The starting design, a 73-residue helical minibinder, had no reliably predicted position on its target, a tail terminator protein from Muribaculaceae.

Target sequence: MEELYINIINRIAAEVPELSLIDEDYGQLEMSAEDDAYPVTYPCVLIGNDETEWEDLTGDTQRGRATLTVRLATDCYHDTHYTSGTYDHVRERRRLLRKVYRALHRFRAAPNASALTRVRSRGYSMPHGIKVSEMTFAFRISDQI

Starting binder: GLPRRFSYEEIVDTFRRHAERHGSPRMEELARRVAEAVERARRGEASESDRRLLARARRQAPSQEVQNAAKAS

Here is the predicted structure of the unmutated complex.
């Protein structure tokens, strides 16, 4: 699982180099600035909240059905730039989301894991002009005890 | 596999180059804060806040190195 995370992070880093931050998701978007000495910088991708449902196979091997959640967060703070920048901002957000999707769709992050497949998308807003585009990817993984 | 442990010099350099590439005021400020925290740590004067910042910066440095090597589009 640790190698899987590292490989996913590095894949996104290579394919979407314009991201300001790529990190494990430990709830940073929900934290206040005073709760975290390392501020989130935008645009960012946060990776986490995976679930795995394990079942036994023959021998010492288990097979898991897993999900991985990826949050693309962008700062939509707009002051004097919004007159011409509103369409560019939406377009840029959608462009970044597509690049993250392309980086991960059908990507095999580890030899013991299947390729990632997007199974869910949702968008929502957070306080202070932050837009979040969230994608959930499913994959199968094996583990030998 | 697992990312190697970055030295303080490597962390500062990686963040500086990343900030130069992206031009974000927030990223430039973060790179400055990391460099200052490293300087305090070298003098044995790192605060708890500095130690937390450096631990997170060390975790981030490998992916930033990958980004720094990638071609901008």
């Amino acid at each position: 699982m640790e190698e899987l995370y590292i490989n996913i992070i590095n894949r996104i880093a290579a394919e979407v180099p314009e991201l300001s931050l790529i990190d494990e998701d430990y709830g940073q978007l929900e934290m206040s600035a005073e709760d975290d000495a390392y501020p989130v910088t935008y645009p960012c991708v946060l990776i986490g909240n995976d679930e795995t449902e394990w079942e036994d196979l023959t021998g010492d091997t288990q097979r898991g059905r897993a999900t991985l959640t990826v949050r693309l967060a962008t700062d939509c703070y707009h002051d004097t730039h919004y007159t011409s920048g509103t369409y560019d901002h939406v377009r840029e957000r959608r462009r970044l989301l597509r690049k993250v999707y392309r980086a991960l769709h059908r990507f095999r992050a580890a030899p013991n894991a299947s390729a990632l497949t997007r199974v869910r998308s949702r968008g929502y807003s957070m306080p202070h002009g932050i837009k979040v585009s969230e994608m959930t990817f499913a994959f199968r993984i094996s583990d030998q005890i | 596999g697992l990312p190697r442990r970055f030295s303080y010099e490597e962390i500062v350099d990686t963040f500086r180059r990343h900030a130069e590439r992206h031009g974000s005021p927030r990223m430039e400020e973060l790179a400055r804060r990391v460099a200052e925290a490293v300087e305090r740590a070298r003098r044995g004067e790192a605060s708890e806040s500095d130690r937390r910042l450096l631990a997170r910066a060390r975790r981030q440095a490998p992916s930033q190195e990958v980004q720094n090597a990638a071609k901008a589009s």

All structures and outcomes described here were computed, and none was measured in a laboratory. Each candidate was built on, and compared with, the best design up to that point, called the reference.

## Candidate 1: S63I

In this binder, S63I was predicted to boost binding greatly. Replacing the small, polar serine in helix 3 gave a defined complex, with isoleucine against target Ile9 and Ile22. Covering this hydrophobic pair probably anchored the binder. The substitution was kept.

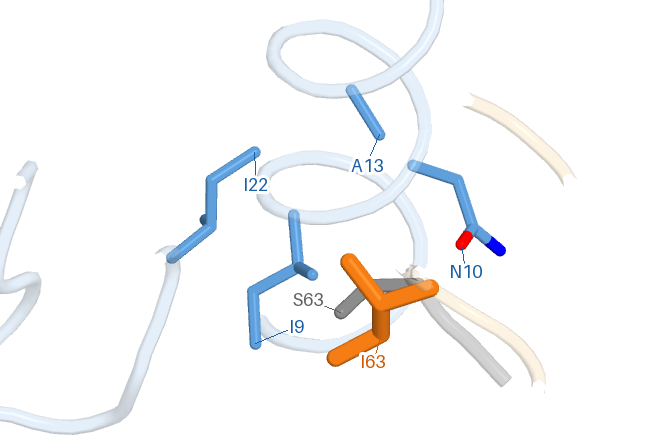
S63I near target Ile9, Asn10, Ala13 and Ile22, with the old side chain gray, the new one orange and target residues blue. These views use one predicted model apiece and draw its polar contacts as dashes; only those that persist from model to model count as bonds in the text.

## Candidate 2: P25R

With P25R, binding was expected to stay about level with the reference. In helix 2, proline had rested against target Asp79. Arginine made a backbone hydrogen bond to that residue but no salt bridge, so its charge apparently added little. Proline was retained.

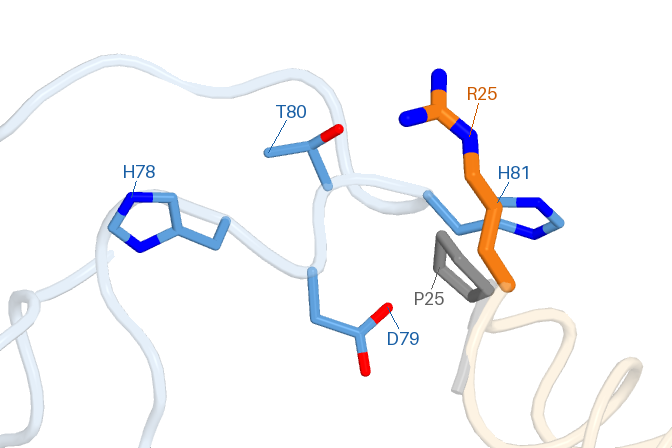
P25R beside target His78, Asp79, Thr80 and His81.

## Candidate 3: K71A

Between K71A and the reference, the predicted advantage went to the candidate. The helix 3 lysine had leaned on target Pro17, which alanine only grazed, and binder Arg21 gained a hydrogen bond to the Pro17 backbone. Although binder Arg26 lost contact with target Thr41, the shorter side chain may have relieved crowding. This became the reference.

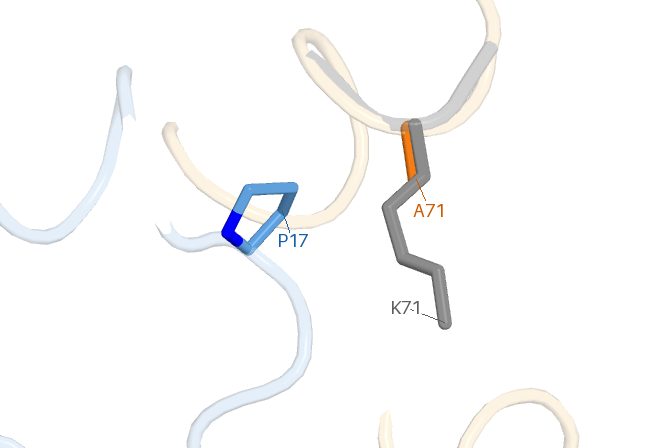
K71A next to target Pro17.

## Candidate 4: M27S

Against the target, the M27S form was predicted to perform far worse than the reference. The helix 2 methionine had brushed target Ser20 and Thr41; serine brushed only Thr41, while binder Arg26 gained a salt bridge to target Asp75. These contacts hardly explained so large a drop, though lost nonpolar bulk may have mattered. Methionine stayed.

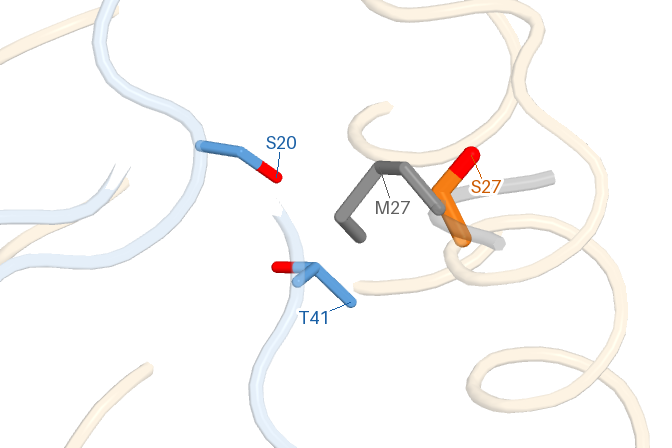
M27S with target Ser20 and Thr41.

## Candidate 5: S24R

S24R left the modelled binding essentially unaltered. The loop serine had skimmed target Tyr42, and arginine also reached Pro43 and Asp79, all lightly. Gains elsewhere by binder Arg33 and Gln60 may have offset losses by binder Arg26. The substitution was not kept.

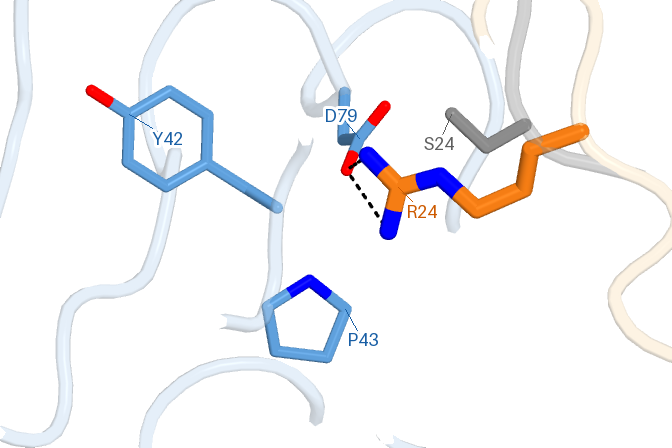
S24R near target Tyr42, Pro43 and Asp79.

## Candidate 6: Q67Y

Once Q67Y was introduced, binding was expected to fall far below that of the reference. In helix 3, glutamine had fitted against target Ala13, Pro17 and Ile22 and hydrogen-bonded to the backbone of Pro17 and Leu19. With tyrosine the binder could not be placed reliably, suggesting that a bulky ring could not stand in for the amide. Glutamine stayed.

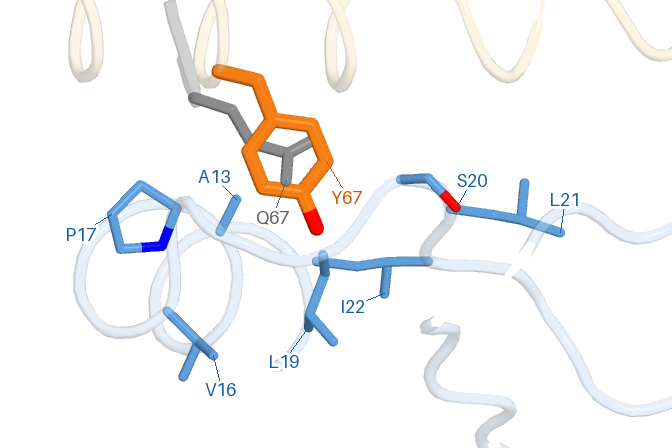
Q67Y among target residues including Ala13, Pro17, Leu19 and Ile22.

## Candidate 7: S49P

S49P and the reference roughly tied in predicted binding. The helix 3 serine had only grazed target Asp36, and proline made no lasting contact, so little seemed to depend on this peripheral position. The reference stood.

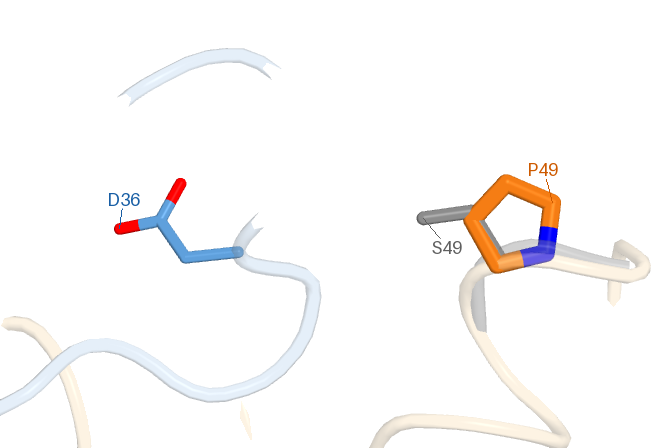
S49P with target Asp36.

## Candidate 8: Q67R

The Q67R form was computed to bind far worse than the reference. Arginine preserved glutamine's packing and its hydrogen bond to the target's Leu19 backbone, but bonded to the backbone of Ser20 in place of Pro17. The site probably suited the length and geometry of a neutral amide better than a longer, charged group. The candidate was dropped.

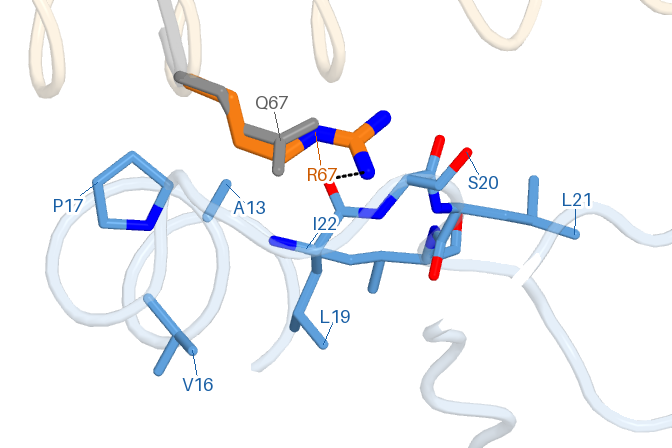
Q67R among target residues including Pro17, Leu19 and Ser20.

## Candidate 9: I63M

In this binder, I63M sharply reduced predicted binding. Methionine still met target Ile9 but lost Ile22. Although both side chains are hydrophobic, the branched isoleucine apparently bridged the pair in a way that flexible methionine could not. Isoleucine was retained.

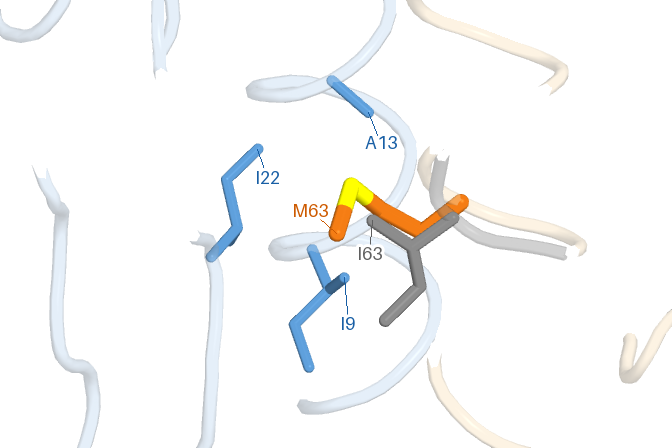
I63M beside target Ile9, Ala13 and Ile22.

## Candidate 10: H22Y

With H22Y, binding was expected to decrease relative to the reference. The helix 1 histidine had lain against target Ser20 and hydrogen-bonded to the Glu18 backbone. Tyrosine bonded instead to the target's Pro17 backbone and lay along Pro17, Glu18 and Leu19. Its larger ring may have fitted poorly by Ser20, and it was not kept.

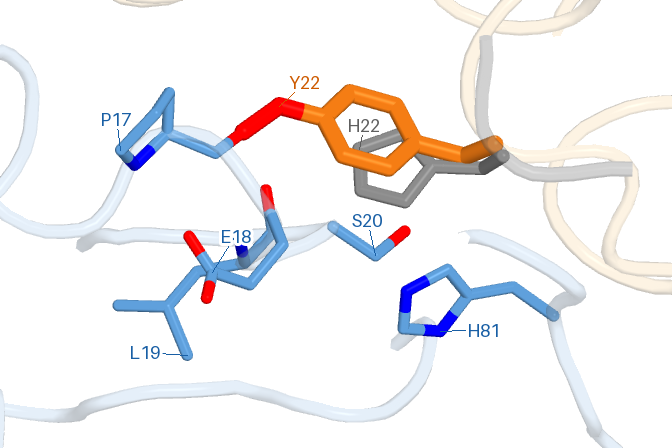
H22Y near target Pro17 through Ser20 and His81.

## Candidate 11: P3L

P3L held the predicted advantage over the reference. Proline, in the binder's N-terminal loop, had made no lasting target contact. Leucine reached target Ile6, and neighbouring binder Leu2 settled onto target Ile6, Ile9 and Asn10. Added nonpolar surface and a freer backbone probably let the loop cover this helix. The substitution was carried forward.

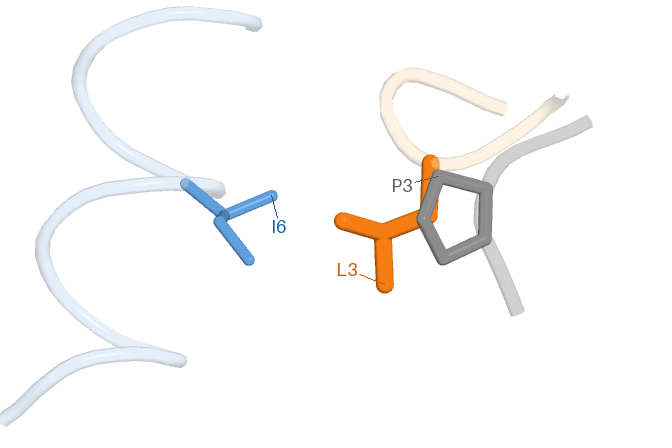
P3L next to target Ile6.

## Candidate 12: V66K

Against the target, the V66K form was modelled as performing worse than the reference. In helix 3, valine had covered target Ala13 and Ala14. Lysine exchanged Ala14 for target Asn10, while binder Leu2 lost its contacts with Ile9 and Asn10. The long, charged chain seemed ill suited to the alanine patch and may have displaced the loop. Valine stayed.

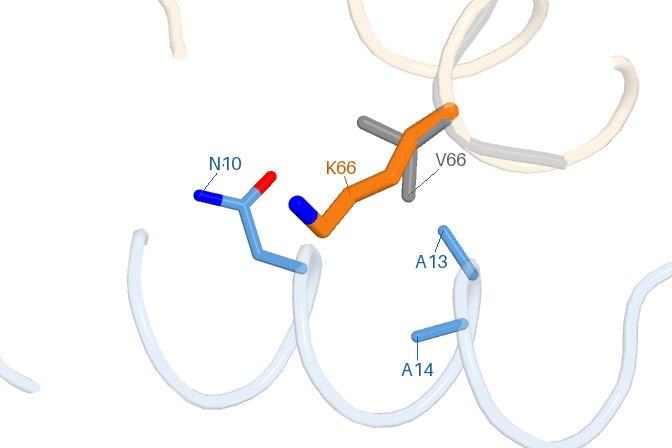
V66K with target Asn10, Ala13 and Ala14.

## Candidate 13: H22L

H22L boosted the computed binding. In this reference, histidine had hydrogen-bonded to the backbone of target Glu18 and Leu19. Leucine gave up those bonds, stayed against Glu18 and Ser20, and added packing and a backbone hydrogen bond with target His81. Binder Gln67 also gained a bond to the target's Val16 backbone. A better fit apparently outweighed the lost polar contacts, and this became the reference.

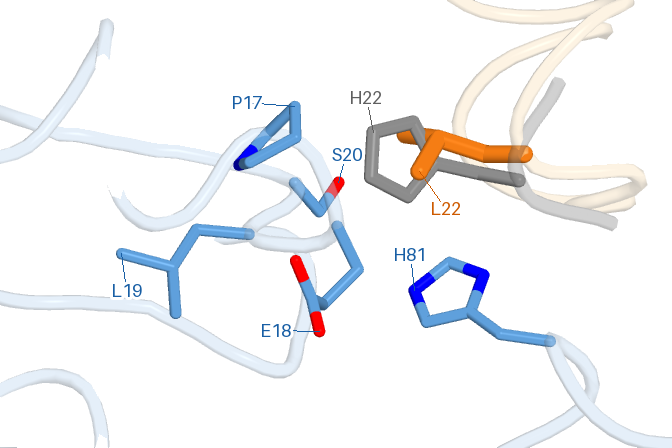
H22L among target residues including Glu18, Ser20 and His81.

## Candidate 14: M27F

With M27F, binding was expected to remain about level with the reference. Phenylalanine rested on target Thr41 as methionine had, though binder His18 lost its packing against target Ser20. Taken with the serine result, this suggested a need for nonpolar bulk without a strict shape. Methionine was retained.

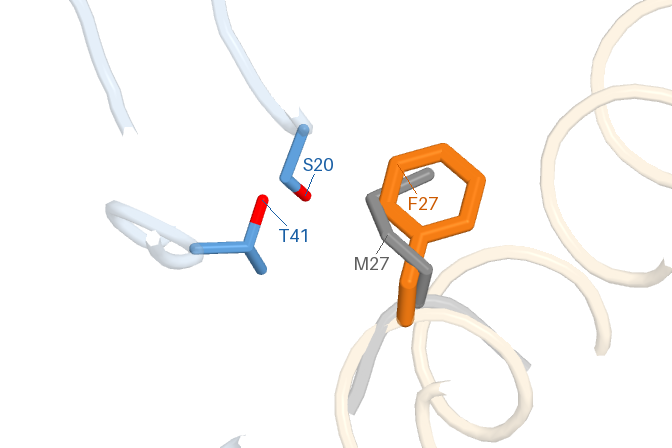
M27F beside target Ser20 and Thr41.

## Candidate 15: G23A

G23A against the reference came out as roughly a tie in predicted binding. The loop glycine had scarcely reached target Thr80, and alanine held no steady contact, so its methyl group apparently found nothing to cover. Glycine stayed.

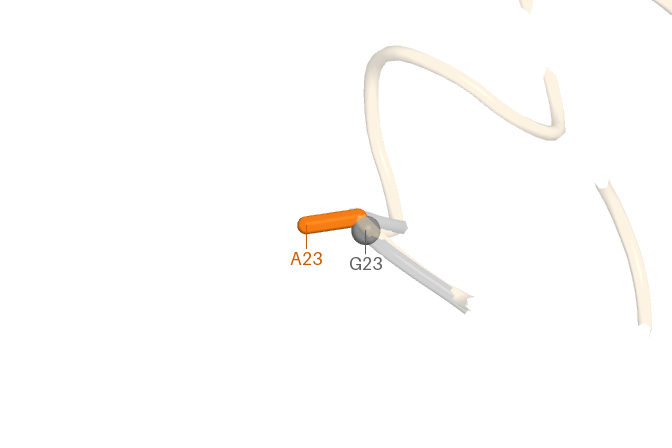
G23A, with no target residue close enough to be drawn.

## Candidate 16: R56M

The R56M form was predicted to perform on a par with the reference. In helix 3, methionine lost arginine's salt bridge to target Asp36, kept Tyr38 and added Tyr26. This aromatic contact and a new salt bridge from binder Arg59 to target Asp23 may have compensated. Arginine was retained.

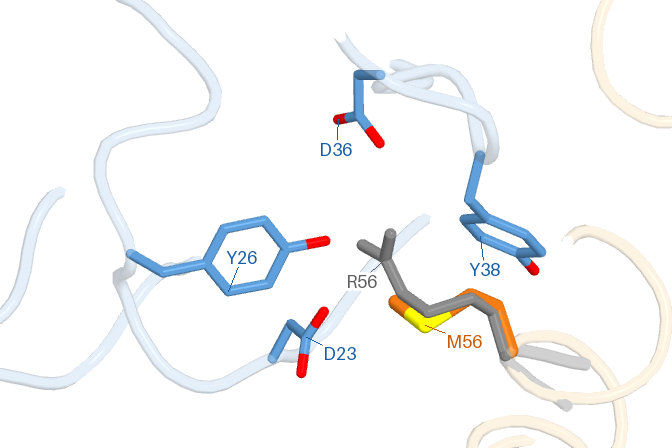
R56M near target Asp23, Tyr26, Asp36 and Tyr38.

## Candidate 17: R21W

In this binder, R21W greatly reduced predicted binding. The helix 1 arginine had hydrogen-bonded to the backbone of target Pro17; with tryptophan, no dependable arrangement of the complex emerged. The rigid indole probably could not reproduce that bond or fit the available space. The candidate was dropped.

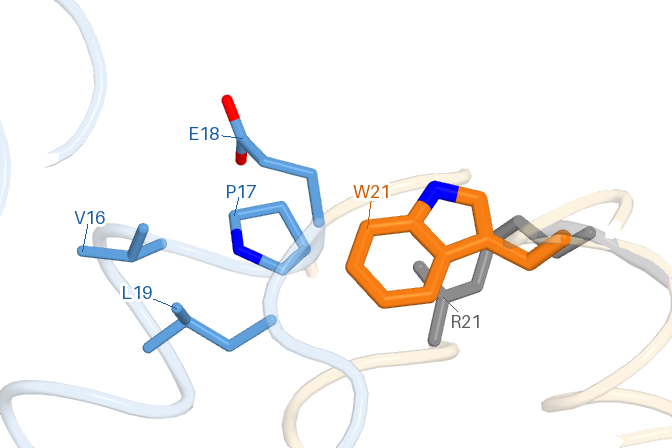
R21W laid onto the earlier design's pose, with target Val16 through Leu19.

## Candidate 18: F15M

Once F15M was introduced, binding was expected to stay close to that of the reference. Both helix 1 side chains lay against target Tyr38, suggesting that an aromatic ring was unnecessary there, although binder Gln67 lost its bond to target Val16. The reference stood.

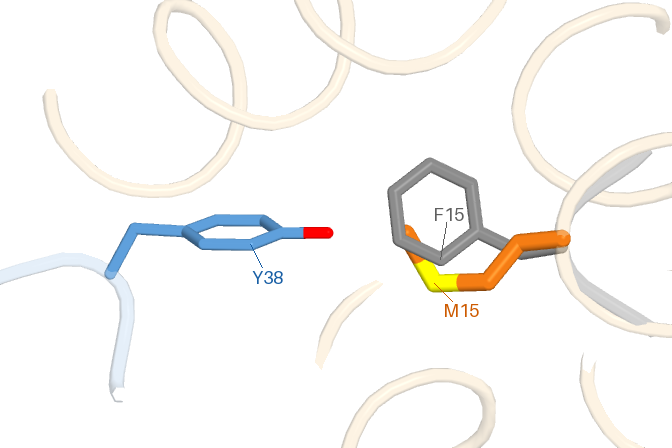
F15M next to target Tyr38.

## The final design and the target's preferences

The best design, P3L/H22L/S63I/K71A, was predicted to bind far better than the start, with a confidently modelled interface.

Final binder: GLLRRFSYEEIVDTFRRHAERLGSPRMEELARRVAEAVERARRGEASESDRRLLARARRQAPIQEVQNAAAAS

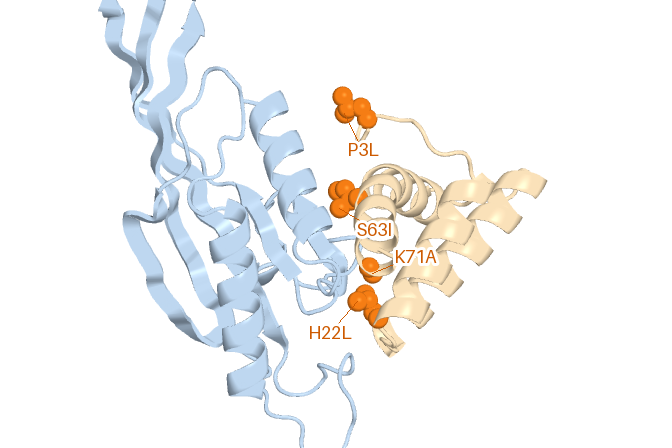
The final complex, with the target pale blue, the binder pale orange and side chains that differ from the start as orange spheres.

The predictions favored an interface centred on binder helix 3: branched, hydrophobic Ile63 across target Ile9 and Ile22, compact Val66 on target Ala13 and Ala14, and the Gln67 amide bonded to the target backbone at Val16, Pro17 and Leu19. Around that target loop, they favored a flexible hydrogen-bond donor at binder position 21, leucine at 22 and a small residue at 71.

Nonpolar groups extended the modelled interface, with binder Leu2 and Leu3 over target Ile6, and methionine or phenylalanine at binder positions 15 and 27 against target Tyr38 and Thr41, respectively. Substitutions at binder positions 23, 24, 25, 49 and 56 made little difference. In the binder, the predictions argued against serine or methionine at 63, serine at 27, lysine at 66, tyrosine or arginine at 67, and large aromatic rings at 21 and 22.